Designing a minibinder against an antitoxin domain protein

The target is an antitoxin Xre/MbcA/ParS-like toxin-binding domain-containing protein from Paraburkholderia.

Target sequence: MAGLENYYAGDESWDNLEKLALKEYKDVPEVREISARLGENLGLACVIYATIGCGGAEWLDQKVPVLDDLRPLDCINDPVLIKRLREALMRFPV

Starting binder: MRLLLRIMRRVLEEYSDEELRRAYERFRRIYEIIRRGRGYGEDSREVYREMREIMEEMLELLRNMDSPDVEMVIELIDFLLDRMSR

Co-folded model of the target and the binder:
């Protein structure tokens, strides 16, 4: 299986993107909702909002082809699948 | 969401620079093409090449400006260019 997690660019790249998304979006109301649904992960919530925009909370329950039809919520509690989600987000035009 | 475009709008409100505004508008048009999924196929290489060129031009125009928003734009462009070099 050639999932995106095998192409993960690494934590440094993720942290750089997360930092920028946090600065811009940490106070947006929908981001708070996304963070709560992720188990209080504000950084990931900000990156999701930066990528998806309005409707990002609904996106968490949707099967996503690039995640091999997993939902974003299916990825957050598995150390391999979180890398798949992070890489997918880093490949979107930010 | 277009984080770069959002922050660039604030930079353009802070710095009245016509060349930067034109580069921003060119980037916005290219980004709309990519966002709508038109960046696949053989023409996609030309679109991404043009986007890279515009971002490099924006870096040149921004190098003598100094504000928190400019710093964020530069960091985001560096991130995007690094992703595109793979």
């Amino acid at each position: 299986m050639a999932g995106l997690e095998n192409y993960y660019a690494g934590d440094e790249s993720w942290d750089n993107l997360e930092k920028l998304a946090l600065k811009e979006y940490k106070d947006v109301p929908e981001v708070r909702e996304i963070s709560a649904r992720l188990g209080e992960n504000l950084g990931l919530a900000c990156v999701i909002y930066a990528t998806i925009g309005c409707g990002g909370a609904e996106w968490l329950d949707q099967k996503v082809p690039v995640l091999d039809d997993l939902r974003p919520l299916d990825c957050i509690n598995d150390p391999v699948l979180i890398k798949r989600l992070r890489e997918a987000l880093m490949r979107f035009p930010v | 969401m277009r984080l770069l475009l959002r922050i660039m709008r604030r930079v353009l409100e802070e710095y009245s620079d016509e060349e930067l505004r034109r580069a921003y508008e060119r980037f916005r048009r290219i980004y709309e093409i990519i966002r709508r999924g038109r960046g696949y196929g053989e023409d996609s290489r030309e679109v991404y090449r043009e986007m890279r060129e515009i971002m490099e031009e924006m870096l040149e125009l921004l190098r003598n400006m100094d504000s928190p928003d400019v710093e964020m734009v530069i960091e985001l462009i560096d991130f995007l260019l690094d992703r595109m070099s793979r």

Nothing here is measured in a lab: every structure and outcome is a computer prediction.

1. Problem: The binder's M1 grazes target P93 and V94, and its F79 rests on target S13, L17 and M90. Would M1S with F79Q be a predicted gain or loss for binding? Solution: A large loss, so the starting design remains the parent. The candidate has no reliable placement, perhaps because polar glutamine covers L17 and M90 poorly, though either swap could contribute.

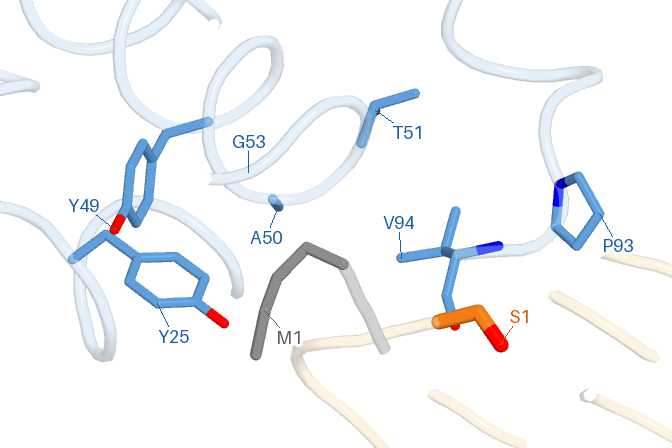
M1S overlaid on the parent's pose near target P93 and V94, with the old side chain gray, the new one orange and target residues blue. Here and below, any dashes link polar atoms that lie close in one sampled model; the discussion ignores those that don't recur across predictions.

2. Problem: Binder L3 lies against target L20, E24 and Y25, while binder L80 skims target V94. Should we expect L3F with L80H to boost binding? Solution: Yes, a boost is predicted, and this becomes the parent. F3 keeps leucine's partners and adds target A21 and A50, while H80 has no lasting contact. The larger ring probably fills this site better, although its effect is not isolated.

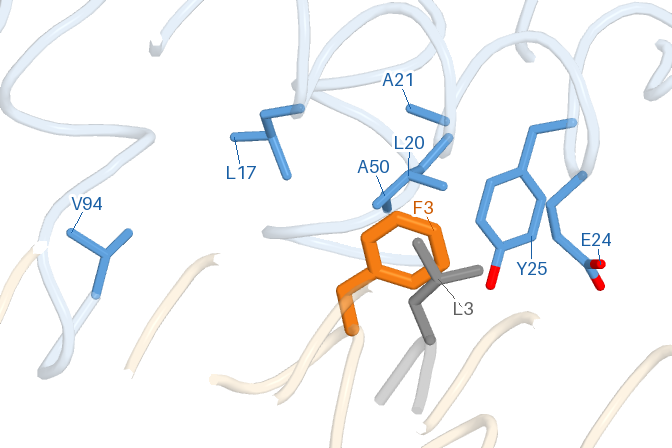
L3F among target L20, A21, E24, Y25 and A50.

3. Problem: Binder R6 hydrogen-bonds to the target's Y25 and A50 backbone, and binder R10 forms a salt bridge with target E24. With R6H and R10K, does the modelled binder hold on as well as before? Solution: Yes, and even better, so both swaps carry forward. K10 keeps the bridge, while H6 leans on E24 and hydrogen-bonds to it. Gathering polar partners around this acidic side chain may explain the improvement.

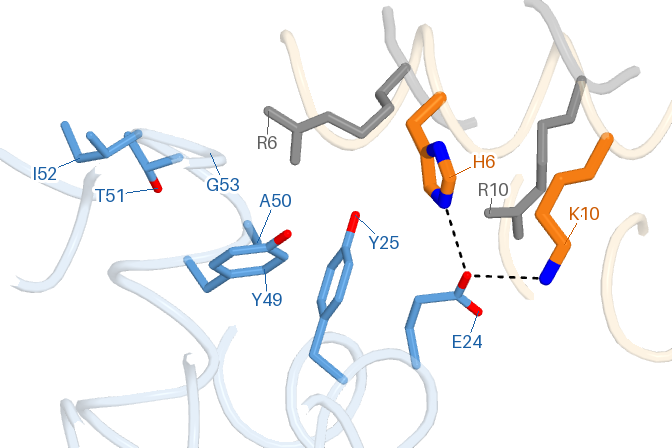
R6H and R10K near target E24, Y25 and A50.

4. Problem: On the binder's fourth helix, M72 touches target L20, K23 and E24, and L76 also meets L20. Would M72W with L76I be a gain or a loss? Solution: A large predicted loss, with no dependable bound arrangement. Bulky tryptophan may crowd the site, or isoleucine, which branches closer to the backbone, may fit L20 poorly.

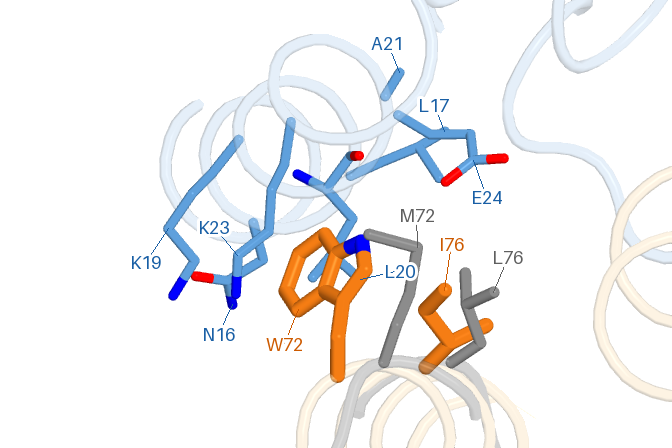
M72W and L76I overlaid on the parent's pose near target L20, K23 and E24.

5. Problem: Binder E18 has no stable target contact. Binder R83 pairs with target E87, touches M90 and bonds to its backbone, but sits near the target's positive R91. Should we expect E18R with R83M to boost binding? Solution: Yes, the prediction improves, making this the parent. R18 stays off the interface, M83 nestles against target A9 and M90, and binder R86 also reaches A9. Nonpolar packing and relief from charge repulsion plausibly outweigh the lost bonds.

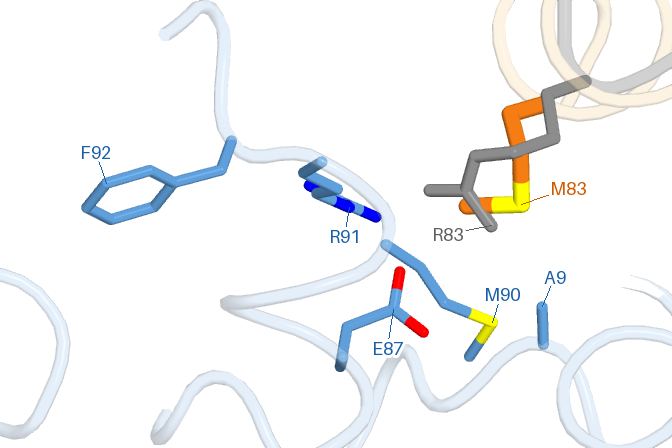
R83M beside target A9, E87, M90 and R91.

6. Problem: Binder M1 and I34 both rest on target P93. With M1A and I34T, is the candidate predicted to hold on as well? Solution: Yes, about as well, and the parent stays. T34 loses contact, while A1 touches target V94 and forms a backbone hydrogen bond with P93. These changes may cancel out, or both may matter little.

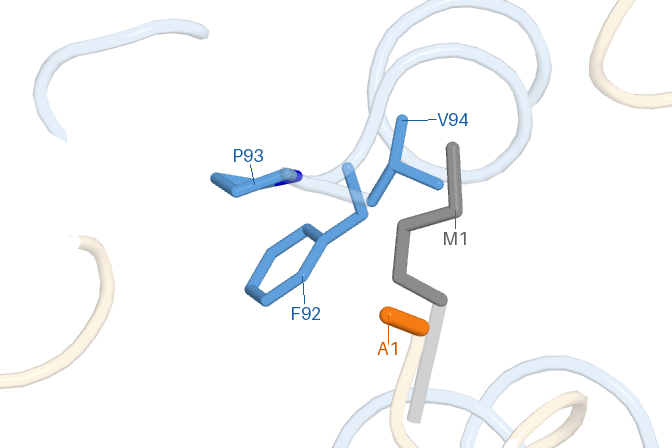
M1A beside target F92, P93 and V94.

7. Problem: Binder F3 sits among target L17, L20, A21, E24, Y25 and A50, and binder H6 bonds to E24. Would F3G with H6N be a gain or a loss? Solution: A heavy predicted loss, leaving no trustworthy pose. Glycine removes the whole ring and can loosen a helix, a likely cause, though H6N may share the blame.

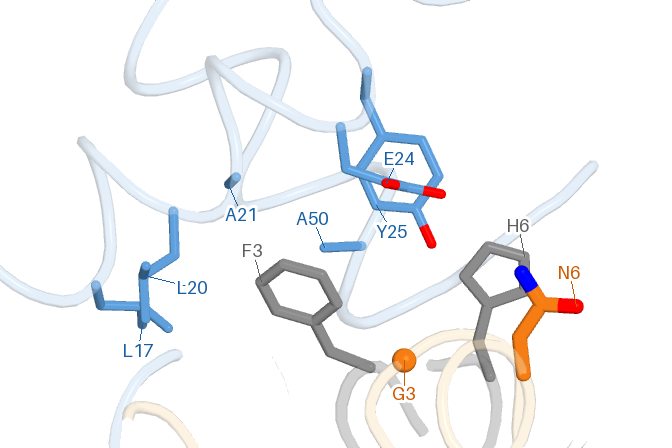
F3G and H6N overlaid on the parent's pose near target L20, E24 and Y25.

8. Problem: Binder H6 bonds to target E24, and binder F79 covers target S13, L17 and M90. Should we expect H6V with F79V to boost binding? Solution: No, expect a decline. V6 only brushes target Y25, and V79 meets target N16 instead. Valine's side chain cannot hydrogen-bond and seems too short to replace the ring.

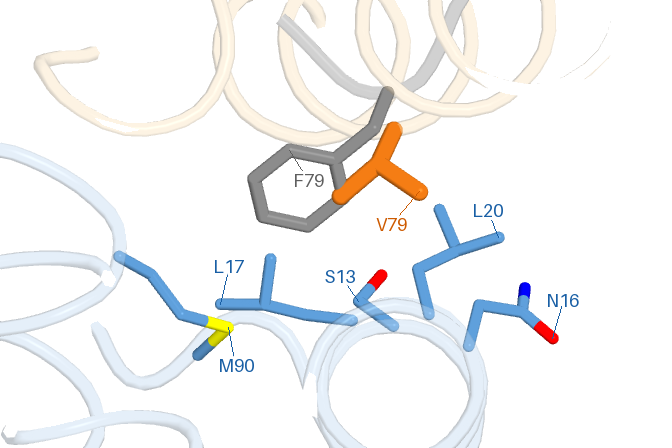
F79V near target S13, N16, L17 and M90.

9. Problem: Binder R35 has no regular target partner, while binder L76 presses on target L20. With R35Y and L76F, does the candidate still hold on as well? Solution: No, its predicted hold is far weaker and its placement uncertain. Since only L76 was in steady contact, a ring too bulky for the space beside L20 is the likelier explanation.

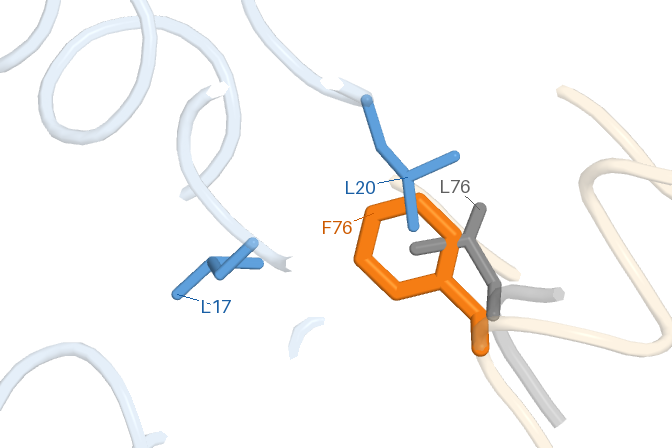
L76F beside target L17 and L20.

10. Problem: Binder L76 meets target L20, and one helical turn away F79 meets target S13, L17 and M90. Would L76I with F79V be a gain or a loss? Solution: A large predicted loss. I76 scarcely reaches L20, and V79 shifts to target N16. Both replacements are hydrophobic, which suggests that shape and reach matter here too.

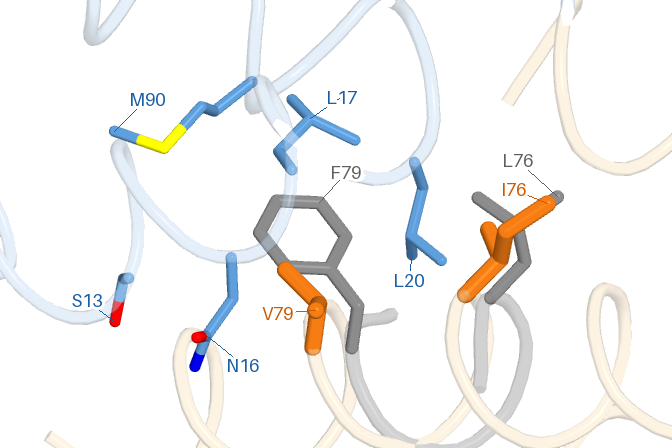
L76I and F79V near target N16, L17, L20 and M90.

11. Problem: Neither E42, in the binder's third helix, nor its loop residue D66 steadily touches the target. Should we expect E42G with D66S to boost binding? Solution: No, expect about the same, and the parent is kept. Neither new residue engages the target, which probably explains why removing two negative charges matters so little.

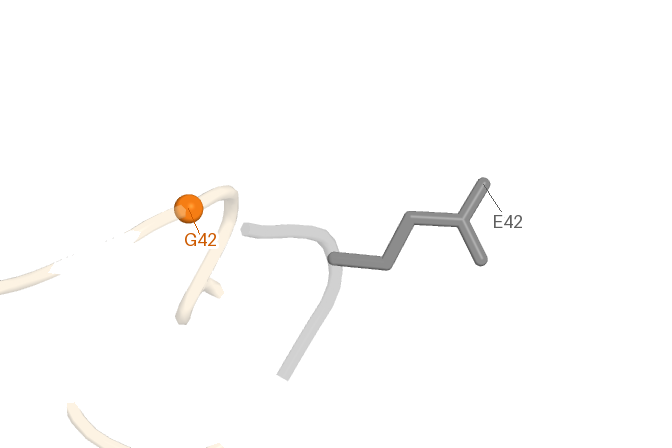
E42G, with the parent overlaid on the new pose and no target residue close enough to draw.

12. Problem: Binder M1 touches target P93, and binder F79 lies over target S13, L17 and M90. With M1F and F79E, does the modelled binder hold on as well? Solution: No, much less well, and no convincing pose emerges. Placing a charge against nonpolar L17 and M90 is probably costly, though M1F is not tested alone.

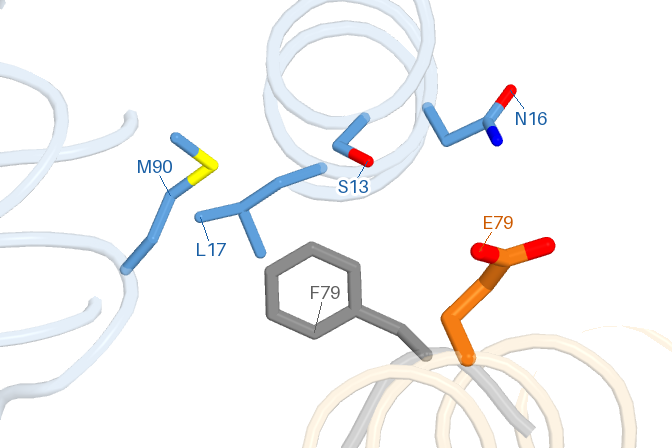
F79E overlaid on the parent's pose near target S13, L17 and M90.

13. Problem: Binder H6 hydrogen-bonds to target E24, and binder L76 contacts target L20. Would H6Y with L76I be a gain or a loss? Solution: A steep predicted loss, with a pose too uncertain to show contacts. Tyrosine may be too large beside E24, but every candidate carrying L76I so far fares badly, casting suspicion on that swap.

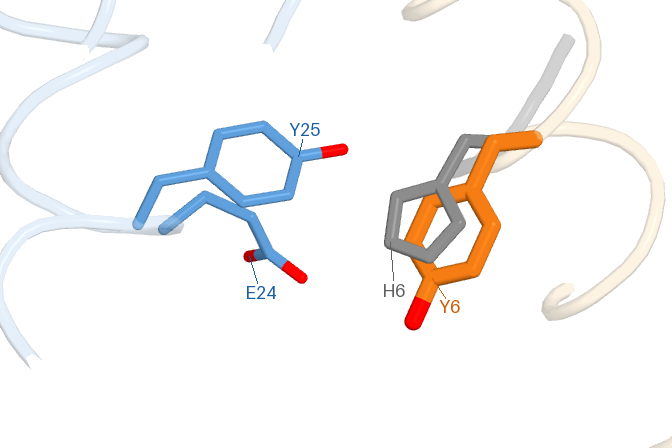
H6Y beside target E24 and Y25.

14. Problem: Binder F3 fills the site around target A21 and Y25, while binder E75 touches target L20 and forms a salt bridge with target K19. Should we expect F3Q with E75D to boost binding? Solution: No, expect a sharp decline. The candidate cannot be placed reliably. Glutamine presumably sacrifices the ring's packing, and the shorter aspartate may struggle to reach K19.

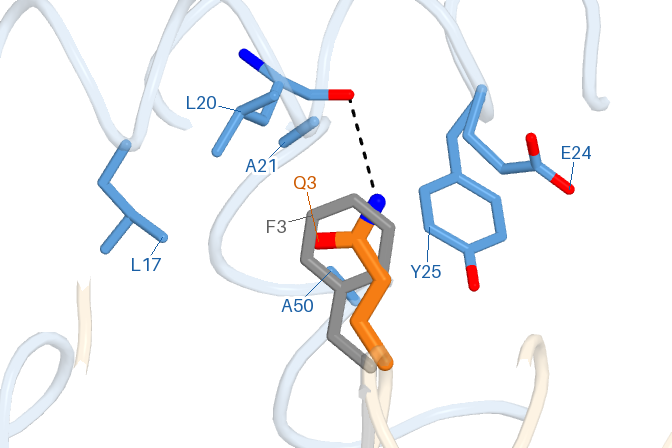
F3Q among target L20, A21, Y25 and A50.

15. Problem: Binder R35 lacks a steady partner, whereas binder F79 spans target S13, L17 and M90. With R35L and F79V, is the candidate predicted to hold on as well? Solution: No, far less well. L35 finds no partner either, and V79 merely grazes target N16. The missing ring is again the likely cause, though the contacts do not clearly explain why the drop exceeds candidate 8's.

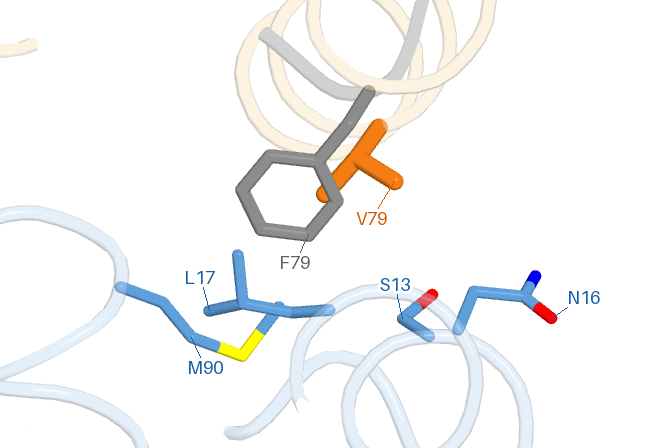
F79V beside target S13, N16, L17 and M90.

16. Problem: Binder M1 rests on target P93, and binder R2 on target G53. Would M1H with R2I be a predicted gain or loss? Solution: Neither one, so the parent stands. H1 touches target L17 and T51, hydrogen-bonding to T51 and the target's L89 backbone. I2 keeps G53, and both I2 and F3 gain backbone bonds to target A50. Why these added contacts bring no benefit is unclear.

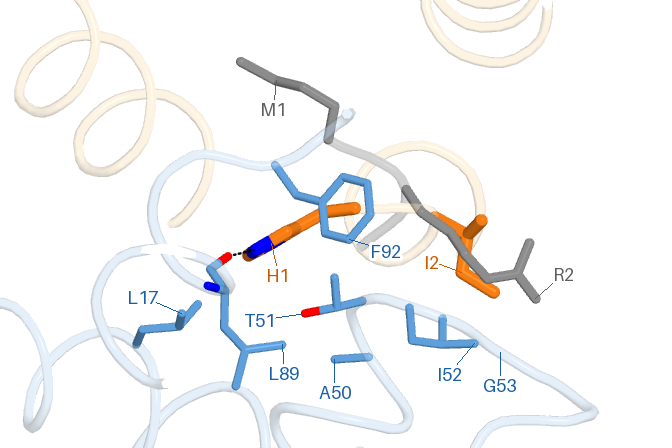
M1H and R2I near target L17, A50, T51, G53 and L89.

17. Problem: Binder L76 leans on target L20, while the binder's terminal R86 touches target A9 and hydrogen-bonds to its backbone and to target S13. Should we expect L76T with R86T to boost binding? Solution: No, expect a large decline. T76 hardly meets L20, T86 bonds to target R91 instead, and binder F3 loses target L17 and A21. The shorter side chains may unsettle the wider interface.

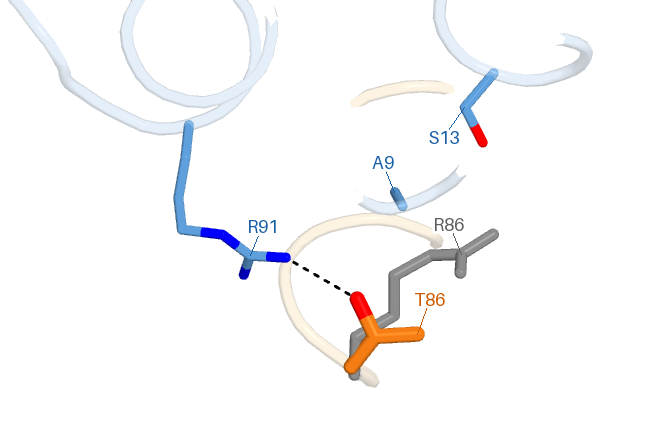
R86T near target A9, S13 and R91.

18. Problem: Binder I7 lies against target E24, and binder F79 against target S13, L17 and M90. With I7D and F79Y, does the candidate still hold on as well? Solution: No, predicted binding is far poorer, with no credible pose. Aspartate may repel E24, and tyrosine's hydroxyl may suit the largely nonpolar patch badly, but the two effects cannot be separated.

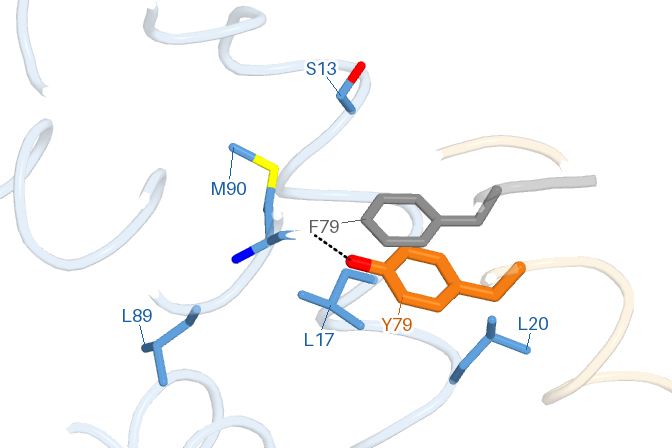
F79Y near target S13, L17 and M90.

19. Problem: Binder R2 touches target G53, and binder I7 touches target E24. Would R2K with I7R be a gain or a loss? Solution: A predicted loss. K2 bonds to the target's I52 backbone and R7 adds a salt bridge with E24, but binder F3 loses target L17. The new polar links may come at the expense of better packing.

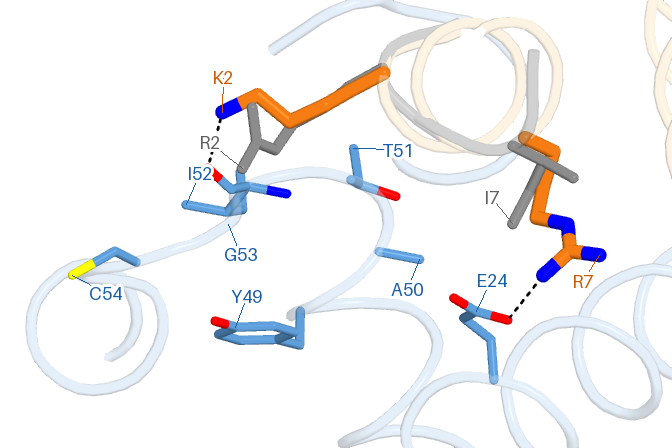
R2K and I7R near target E24, I52 and G53.

The best design is candidate 5, which carries L3F, R6H, R10K, E18R, L80H and R83M and is predicted to bind far better than the start.

Final binder: MRFLLHIMRKVLEEYSDRELRRAYERFRRIYEIIRRGRGYGEDSREVYREMREIMEEMLELLRNMDSPDVEMVIELIDFHLDMMSR

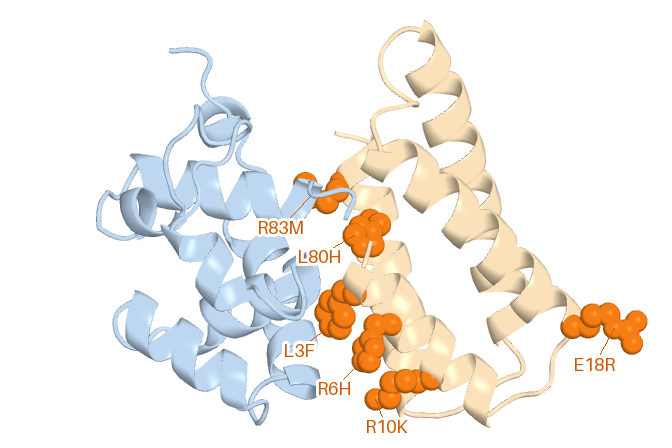
The whole final complex, with the target pale blue, the binder pale orange and side chains that differ from the start as orange spheres.

The predictions favor a hydrophobic face built from the binder's first and fourth helices, although paired swaps leave each position's role an inference. They prefer phenylalanine at binder position 3, against target L17, L20, A21, Y25 and A50; leucine at 76, against target L20; and phenylalanine at 79, over target S13, L17 and M90. Around this core, they favor binder H6, I7 and K10 surrounding target E24, and uncharged M83 beside target A9 and M90. The best design also keeps binder M72 on target K23, E75 paired with target K19, and R86 bonded to target A9 and S13.

The predictions argue against small or polar residues at binder positions 3 and 79, against changing leucine's size or branching at 76, and against either charge at 7. The binder's first two residues and its noncontacting positions 42 and 66 appear more tolerant, and extra hydrogen bonds or salt bridges alone do not ensure better predicted binding.